# Substitutions in an antibody Fv directed at a Lachnospiraceae phage-related protein

The site on this phage-related protein from Lachnospiraceae posed a mixed chemical problem. Glutamates lay among hydrophobic residues along a helix and beside a neighbouring strand, so a binder had to cover nonpolar surface while accommodating negative charge. All structures and binding effects described here were computed, and none was measured.

Target sequence: MDSLQNVLESAGLPAQRGVYTGKKKPAAYYTFLRIMKNAAVNADDKRQGSREMYRVTLFSKADFEEQLEKTLEILEAAGYYINSVDTEEFETETGYWYVPITIEILKE

Starting Fv: VH: EVQLVESGGGVVQPGGSLRLSCVASGFTSSISIMNWVRQAPGKGLEWVAFVLLGSPFTYYAESVRGRFTISRDDSKNTVFLQMDSLRPEDTAIYYCAKQESQILRGRRRKTLKHWGQGTLVTVSS VL: QSALTQPASVSGSPGQSITISCTGTSSDVLGLRQVSWYRQHPGEAPKAIIFDVSYRPSGISNRFSGSKFGNTASLTISGLQAEDEADYYCAARVNPQILLFGGGTKVTVL

Backbone model:
Amino acid sequence: MDSLQNVLESAGLPAQRGVYTGKKKPAAYYTFLRIMKNAAVNADDKRQGSREMYRVTLFSKADFEEQLEKTLEILEAAGYYINSVDTEEFETETGYWYVPITIEILKE
Amino acid sequence: EVQLVESGGGVVQPGGSLRLSCVASGFTSSISIMNWVRQAPGKGLEWVAFVLLGSPFTYYAESVRGRFTISRDDSKNTVFLQMDSLRPEDTAIYYCAKQESQILRGRRRKTLKHWGQGTLVTVSS
Amino acid sequence: QSALTQPASVSGSPGQSITISCTGTSSDVLGLRQVSWYRQHPGEAPKAIIFDVSYRPSGISNRFSGSKFGNTASLTISGLQAEDEADYYCAARVNPQILLFGGGTKVTVL
């Protein structure tokens, strides 16, 4: 199973856990943070593995729609559920659009 | 406007191999999930595999895992299904289908909207 | 065989409404989040008629509607017409990677 960082970077943009700390931010990038980890509940008596939720944020100085679609396709192909895609916002101080995405995966 | 054309079907003996192809045209995105779905004569639909165009991600139904390999040629918008160790139960029409996805009110919604006309694979001794 | 159970056949007269059920055979909550329905006329490829439980692709008549309650999804065809005679399949995902189809329902218009 590929790490979330590797999955996101396969979409062609750098990804960093938490906040992006590089001196020069790329024109587009991801951040990600695990927001929950719970034991998986199963009616089959298989209480193995865990359910993990992440907040992934796509940042972009330019139009982000094509990259957002690519991001969602890649996350789903890697086995992540897309729980929500929040409304895009523009941060005037930095000049970036950002799109928060909440995702979930069941790990064994 | 999206068109999918399958080819490569035919008659083979058990244990043989075939390679199917699906040529896609008429869509504007460089990334897309492409699926193979099969239908045995007189039977229902069975999902077989997908590949994400523009990425190495692939996934297979348990019934074909280890025997079928899906691959792609990005320059030709073509998806391949290499079928090895074929069995009589693999006899089916094989469809290529493209997933369409959209975001409505914060939720991602998916369907297999575009289908080819299928190619027949017959495995008989 | 299929993790999604559909009746083998349903019939109705022109103008009537019919309903086709699709029930998950396990407690797979995510398997029914994005239930879709496909119609297949003989000799043709399947065509999507409902996605994500109740949404219609463009070009699909509003005579087709979908719903879900618990672990059962339903496709309703109102104002039944001769061209509705076909096989109908539900589909759902067990996880983001695995798509499952129901066994199919043959609709007959009497």

Numbering is sequential along each chain and follows no antibody scheme. Initially, heavy-chain loops H1 and H2 covered the target helix from K70 to A78. H3 paired with target E73 and E76 and reached the strand at V85, while light-chain loops L1 and L3 met the helix end and target Y81. Each candidate was made from, and compared with, the best design so far, called the reference.

(1) Heavy-chain F57→Y left predicted affinity about unchanged. The H2 ring still covered target A77 and A78 but lost I74, while heavy-chain Y59 gained a hydrogen bond to the target A77 backbone. These changes may have offset each other, and the starting design remained the reference.

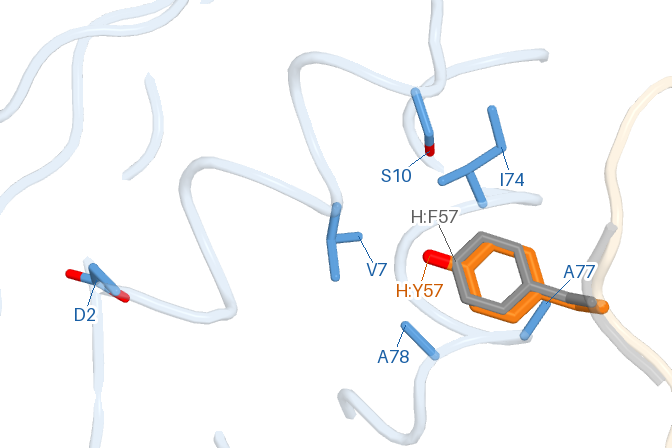
Heavy-chain F57→Y near target I74, A77 and A78, with the old side chain gray, the new one orange and target residues blue. These views use one predicted model apiece and draw its polar contacts as dashes; the description keeps to bonds found in a majority of the models.

(2) The candidate with heavy-chain L52→A and light-chain S27→H, N95→M and P96→Y was predicted to bind far worse. It could not be placed reliably on the target. Heavy-chain L52 had covered target E73 and I74, and light-chain P96 had fitted against target E76 and G79 through Y81. Lost nonpolar contact and crowding were both plausible, but no substitution was isolated.

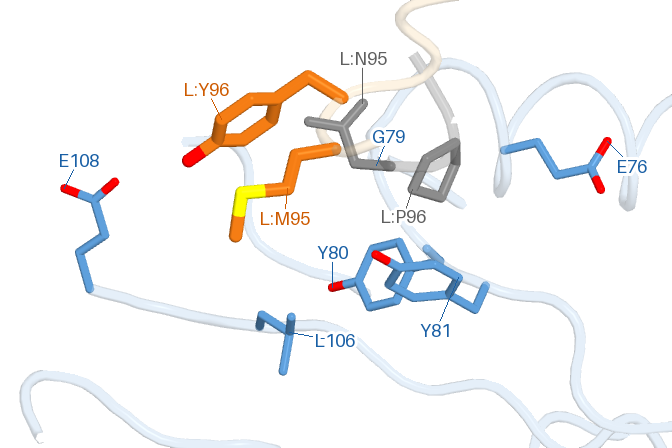
Light-chain P96→Y and N95→M, overlaid on the earlier pose near target E76, G79, Y80 and Y81.

(3) Heavy-chain S29→E with light-chain Q97→W made the modelled binding far weaker. No dependable complex emerged. In L3, the glutamine had hydrogen-bonded to the target A77 backbone beside G79, where tryptophan may have been too bulky. The new H1 glutamate may also have been repelled by target E69.

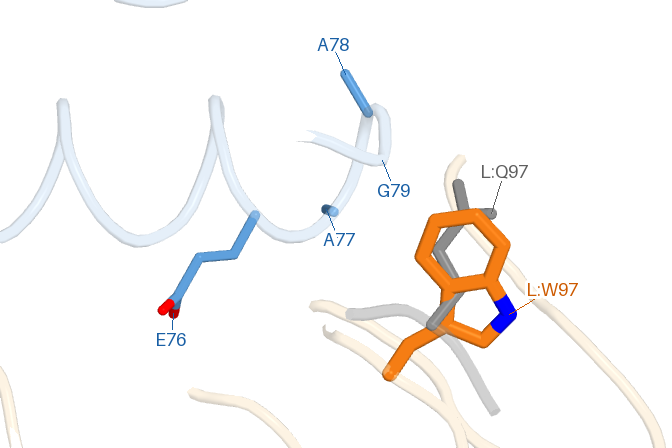
Light-chain Q97→W beside target E76, A77, A78 and G79.

(4) Against the reference, heavy-chain I103→H and K110→P with light-chain R33→S and N95→D were predicted to give a much poorer binder. Its binding geometry was unresolved. The H3 substitutions replaced a hydrophobic partner of target L72 and V85 and removed the charge that had paired with target E76. Either could have mattered, as could the light-chain changes near target Y81.

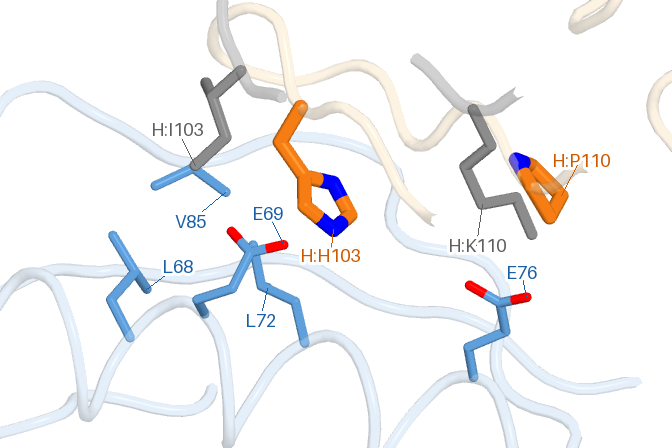
Heavy-chain I103→H and K110→P with target L72, E76 and V85.

(5) Predicted affinity after heavy-chain S30→G and F50→M was reduced. The H1 serine had only grazed target E66, whereas the H2 phenylalanine had rested on target A77. Neither replacement held a steady contact. Loss of the ring was a possible cause, and new bonds elsewhere, including a salt bridge from light-chain R33 to target E104, evidently did not compensate.

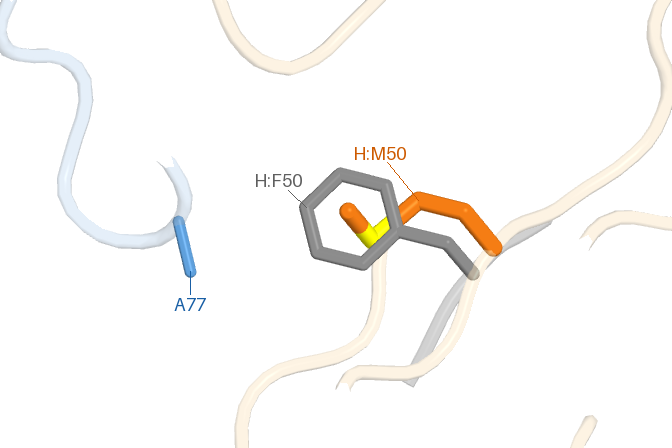
Heavy-chain F50→M beside target A77.

(6) The heavy-chain R108→F candidate was predicted to bind better and became the reference. This H3 position gave up salt bridges to target E73 and E76 but still lay against both, and against L72 and I82. A ring may have suited those hydrophobic side chains and the glutamates' carbon stems better than arginine did. Light-chain V94 and N95 also gained backbone hydrogen bonds to target Y81, and light-chain R33 paired with target E104.

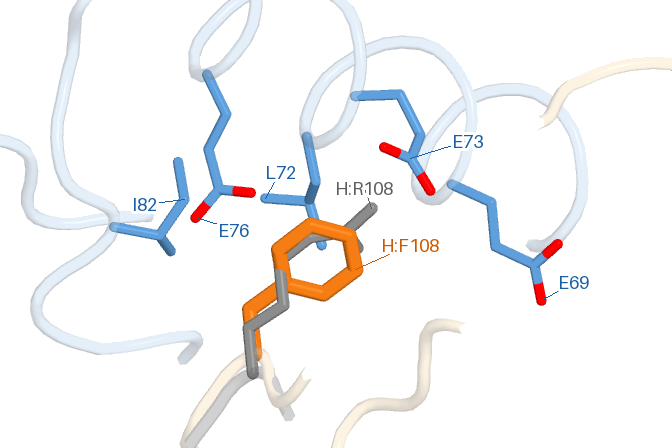
Heavy-chain R108→F among target L72, E73, E76 and I82.

(7) Heavy-chain I103→V and F108→L with light-chain L30→W and P96→A made the Fv hold far less tightly in the prediction. No reliable arrangement was found. Both H3 side chains beside target L72 shrank, as did the L3 residue at the helix end, while the L1 residue against target Y81, E104 and L106 grew. Together they probably spoiled the shape match.

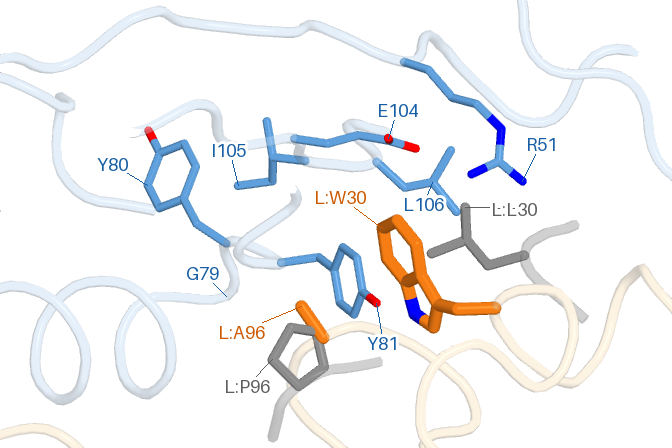
Light-chain P96→A and L30→W near target G79, Y81, E104 and L106.

(8) Relative to the reference, heavy-chain F108→Y was predicted to yield a poorer binder. Tyrosine kept the same target neighbours and added a hydrogen bond to E73, while light-chain N95 lost its backbone bond to target Y81. The new bond may not have repaid the cost of taking a hydroxyl out of water.

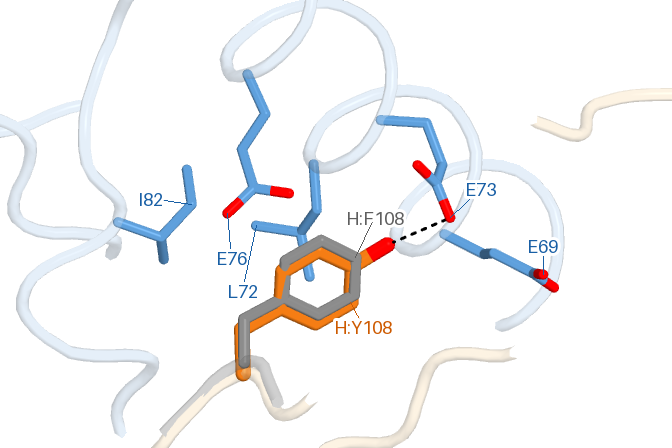
Heavy-chain F108→Y among target L72, E73, E76 and I82.

(9) Computed affinity after heavy-chain S30→K and G106→W with light-chain P96→I and Q97→Y fell sharply. The model gave no trustworthy placement. The H3 glycine had formed a backbone-to-backbone hydrogen bond with target V85, a close approach that tryptophan might obstruct. Both L3 residues at the helix end changed too, so the cause remained uncertain.

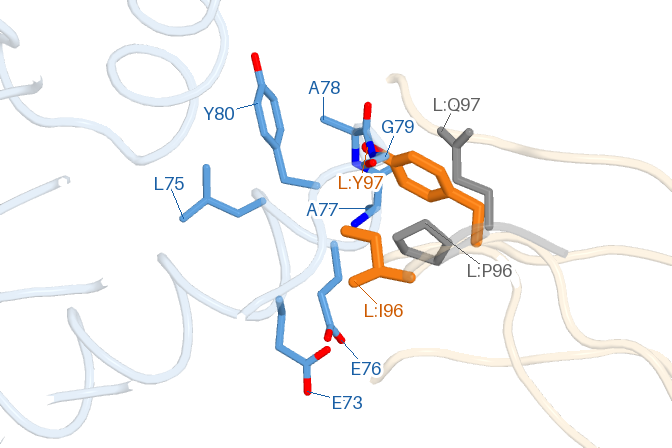
Light-chain P96→I and Q97→Y, overlaid on the earlier pose near target E76, A77, G79 and Y80.

(10) The candidate carrying heavy-chain L52→Y and K110→F with light-chain V29→L and P96→E was expected to bind far worse. Its position on the target was uncertain. It removed the lysine that had paired with target E76 and put an acid near that same glutamate, plausibly turning attraction into repulsion. The larger H2 residue may also have crowded the helix.

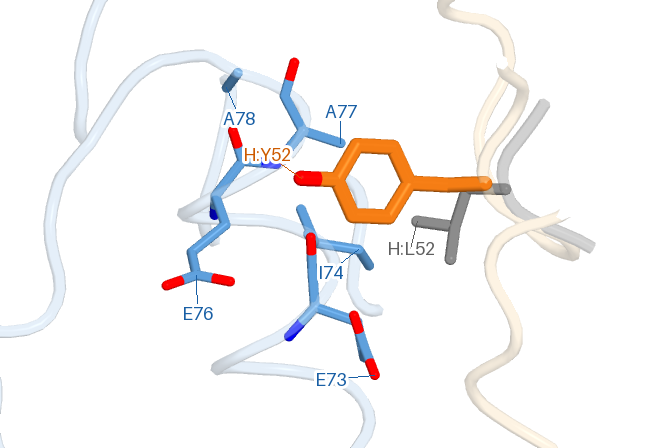
Heavy-chain L52→Y, overlaid on the earlier pose near target E73, I74 and A77.

(11) Heavy-chain M34→I, F57→Y and F108→Y with light-chain R93→Y tightened predicted binding, and all four were carried forward. Heavy-chain Y57 hydrogen-bonded to target D2, heavy-chain Y108 and Q99 to target E76, and heavy-chain Y59 to the target A77 backbone, although some polar contacts elsewhere were lost. Heavy-chain I34 and light-chain Y93 made no steady target contact. Since neither heavy-chain tyrosine had helped alone, the gain probably depended on the combination, perhaps through altered loop positions.

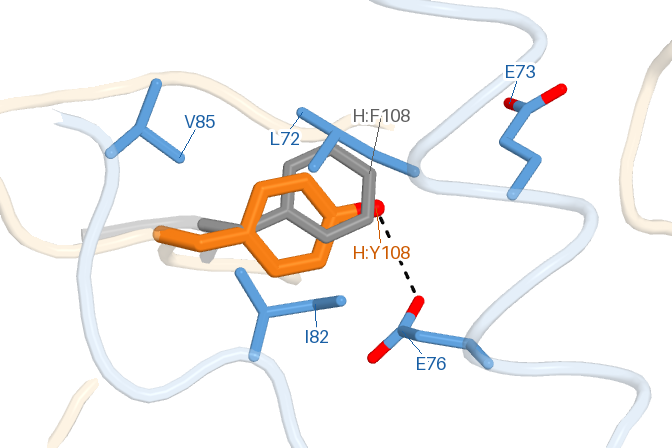
Heavy-chain F108→Y with target L72, E73, E76, I82 and V85.

(12) Against the new reference, heavy-chain S29→N, I33→V and Y59→P with light-chain Q97→I gave a much poorer predicted binder. Heavy-chain Y59 and light-chain Q97 had both hydrogen-bonded to the target A77 backbone, which neither new side chain could do. Heavy-chain Q99 and Y108 also lost their bonds to target E76. These losses offered a likely explanation, and proline may additionally have distorted H2.

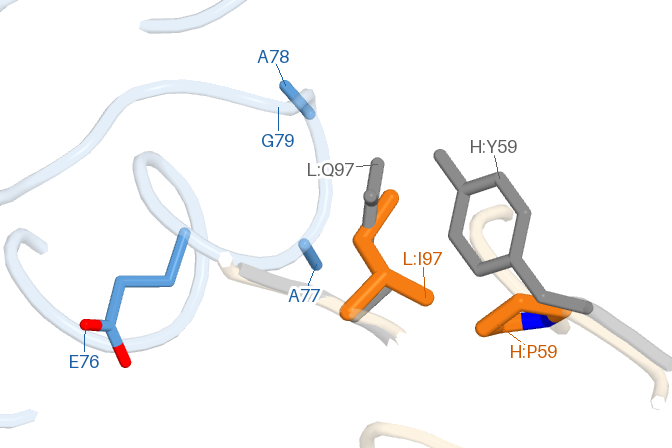
Light-chain Q97→I and heavy-chain Y59→P around target E76, A77, A78 and G79.

(13) Predicted affinity after heavy-chain I31→R was about the same, and the reference was kept. In H1, isoleucine had covered target K70, E73 and I74. Arginine retained K70 and formed a salt bridge with E73, apparently balancing the lost nonpolar contact and the loss of hydrogen bonds from H3 to target E76.

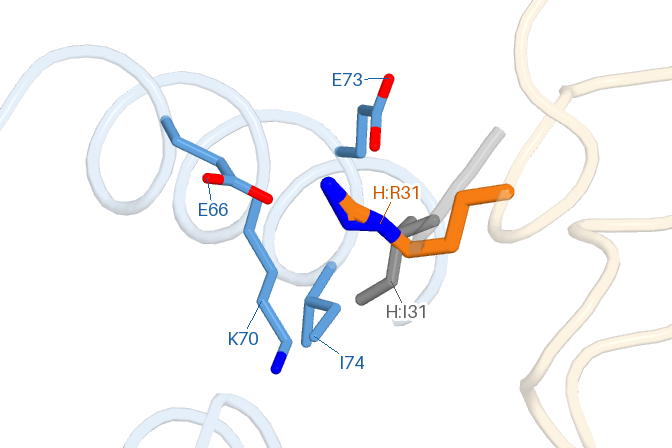
Heavy-chain I31→R near target K70, E73 and I74.

(14) The candidate with heavy-chain I33→V and L52→I was predicted to bind worse. Valine still met target E73, but the new H2 isoleucine reached only E73, where leucine had also covered I74 and A77. Branching nearer the backbone may have fitted the helix less well, although contacts shifted elsewhere and neither substitution was tested alone.

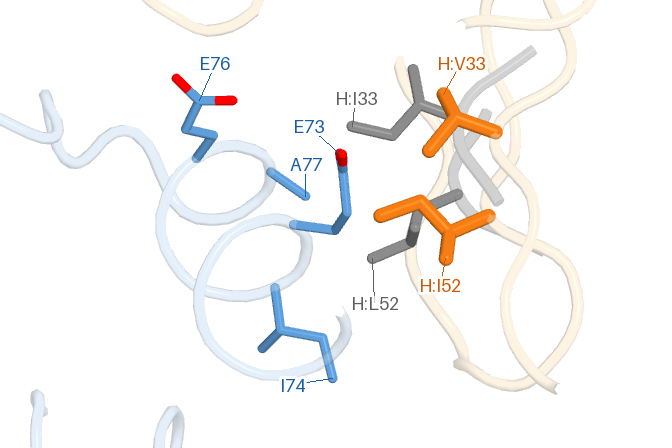
Heavy-chain L52→I and I33→V beside target E73, I74 and A77.

(15) Heavy-chain S30→N, Y57→W and I103→L with light-chain R33→Y loosened the modelled binding. Tryptophan reached target V7 but gave up the hydrogen bond to D2, and leucine kept target V85 but lost L72. Light-chain Y33 touched target Y81 without the arginine's hydrogen bond. Several modest losses may have added up.

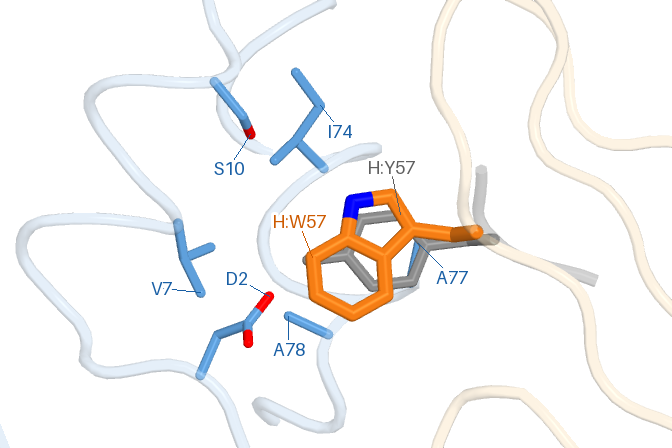
Heavy-chain Y57→W near target D2, V7, A77 and A78.

(16) Compared with the reference, heavy-chain S29→T was predicted to leave binding essentially unchanged, and it was not retained. Threonine settled against target E69, which serine had only brushed, and light-chain R33 regained its salt bridge to target E104. The added contacts brought no evident benefit.

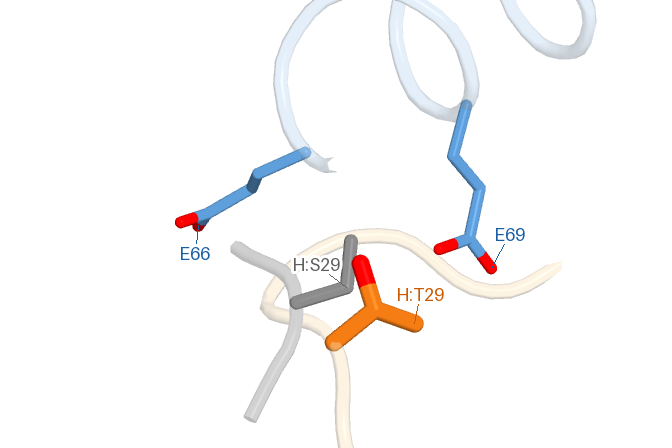
Heavy-chain S29→T beside target E66 and E69.

(17) Predicted affinity after heavy-chain S32→A and I33→R improved, and both were kept. Alanine made no steady contact, and arginine only skimmed target E73, E76 and A77, whereas isoleucine had rested against E73. Nearby, heavy-chain S29 and S30 gained hydrogen bonds to target E69 and E66, respectively, while bonds to target E76 and A77 were lost elsewhere. A shifted H1 loop or attraction to the acidic helix may have helped, but the contacts did not settle the cause.

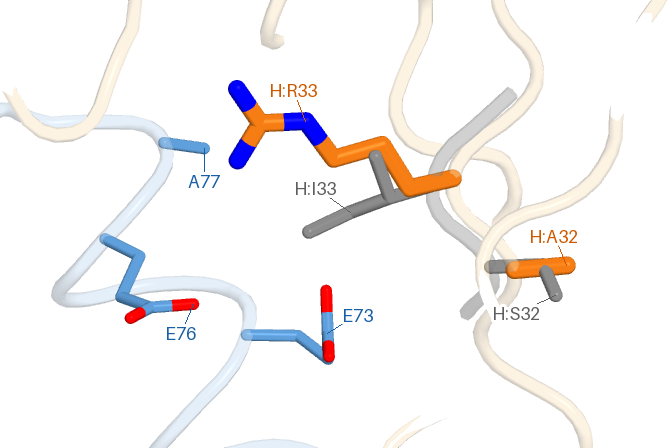
Heavy-chain I33→R and S32→A near target E73, E76 and A77.

Candidate 17 was the best design overall, with a confidently modelled interface and far better predicted binding than the start. It carried heavy-chain S32→A, I33→R, M34→I, F57→Y and R108→Y, together with light-chain R93→Y.

Final Fv: VH: EVQLVESGGGVVQPGGSLRLSCVASGFTSSIARINWVRQAPGKGLEWVAFVLLGSPYTYYAESVRGRFTISRDDSKNTVFLQMDSLRPEDTAIYYCAKQESQILRGRYRKTLKHWGQGTLVTVSS VL: QSALTQPASVSGSPGQSITISCTGTSSDVLGLRQVSWYRQHPGEAPKAIIFDVSYRPSGISNRFSGSKFGNTASLTISGLQAEDEADYYCAAYVNPQILLFGGGTKVTVL

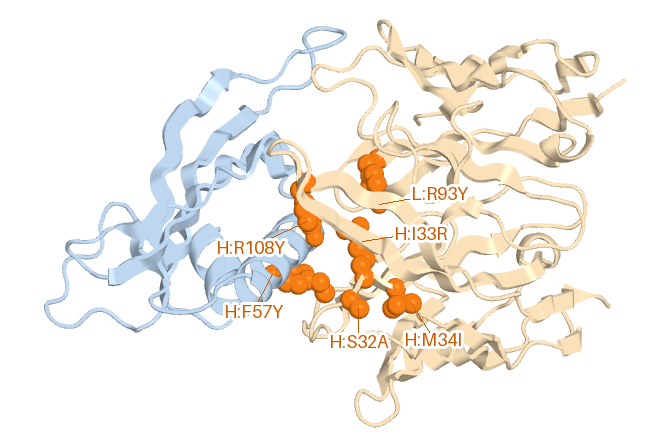
The final complex, with the target pale blue, the binder pale orange and side chains that differ from the start as orange spheres.

Overall, the predictions favored nonpolar cover of the helix and strand, bordered by polar partners for the glutamates. On the heavy chain, F50, L52 and an aromatic residue at 57 covered the helix around target A77, I103 spanned target L72 and V85, and G106 bonded to the strand backbone. Heavy-chain position 108 favored a ring over arginine, with tyrosine succeeding only in combination. Heavy-chain K110, and possibly R33, supplied positive charge, while heavy-chain positions 29 and 31 tolerated some change. On the light chain, the favored designs kept L30 against target Y81, compact P96 at the helix end and Q97 as a hydrogen-bond donor to the target A77 backbone.

The predictions disfavored candidates that replaced light-chain P96 or Q97, reshaped heavy-chain F50, L52, I103 or G106, or removed the charge of heavy-chain K110, although all of that evidence came from combined substitutions. An added salt bridge or hydrogen bond was not in itself enough to improve predicted binding.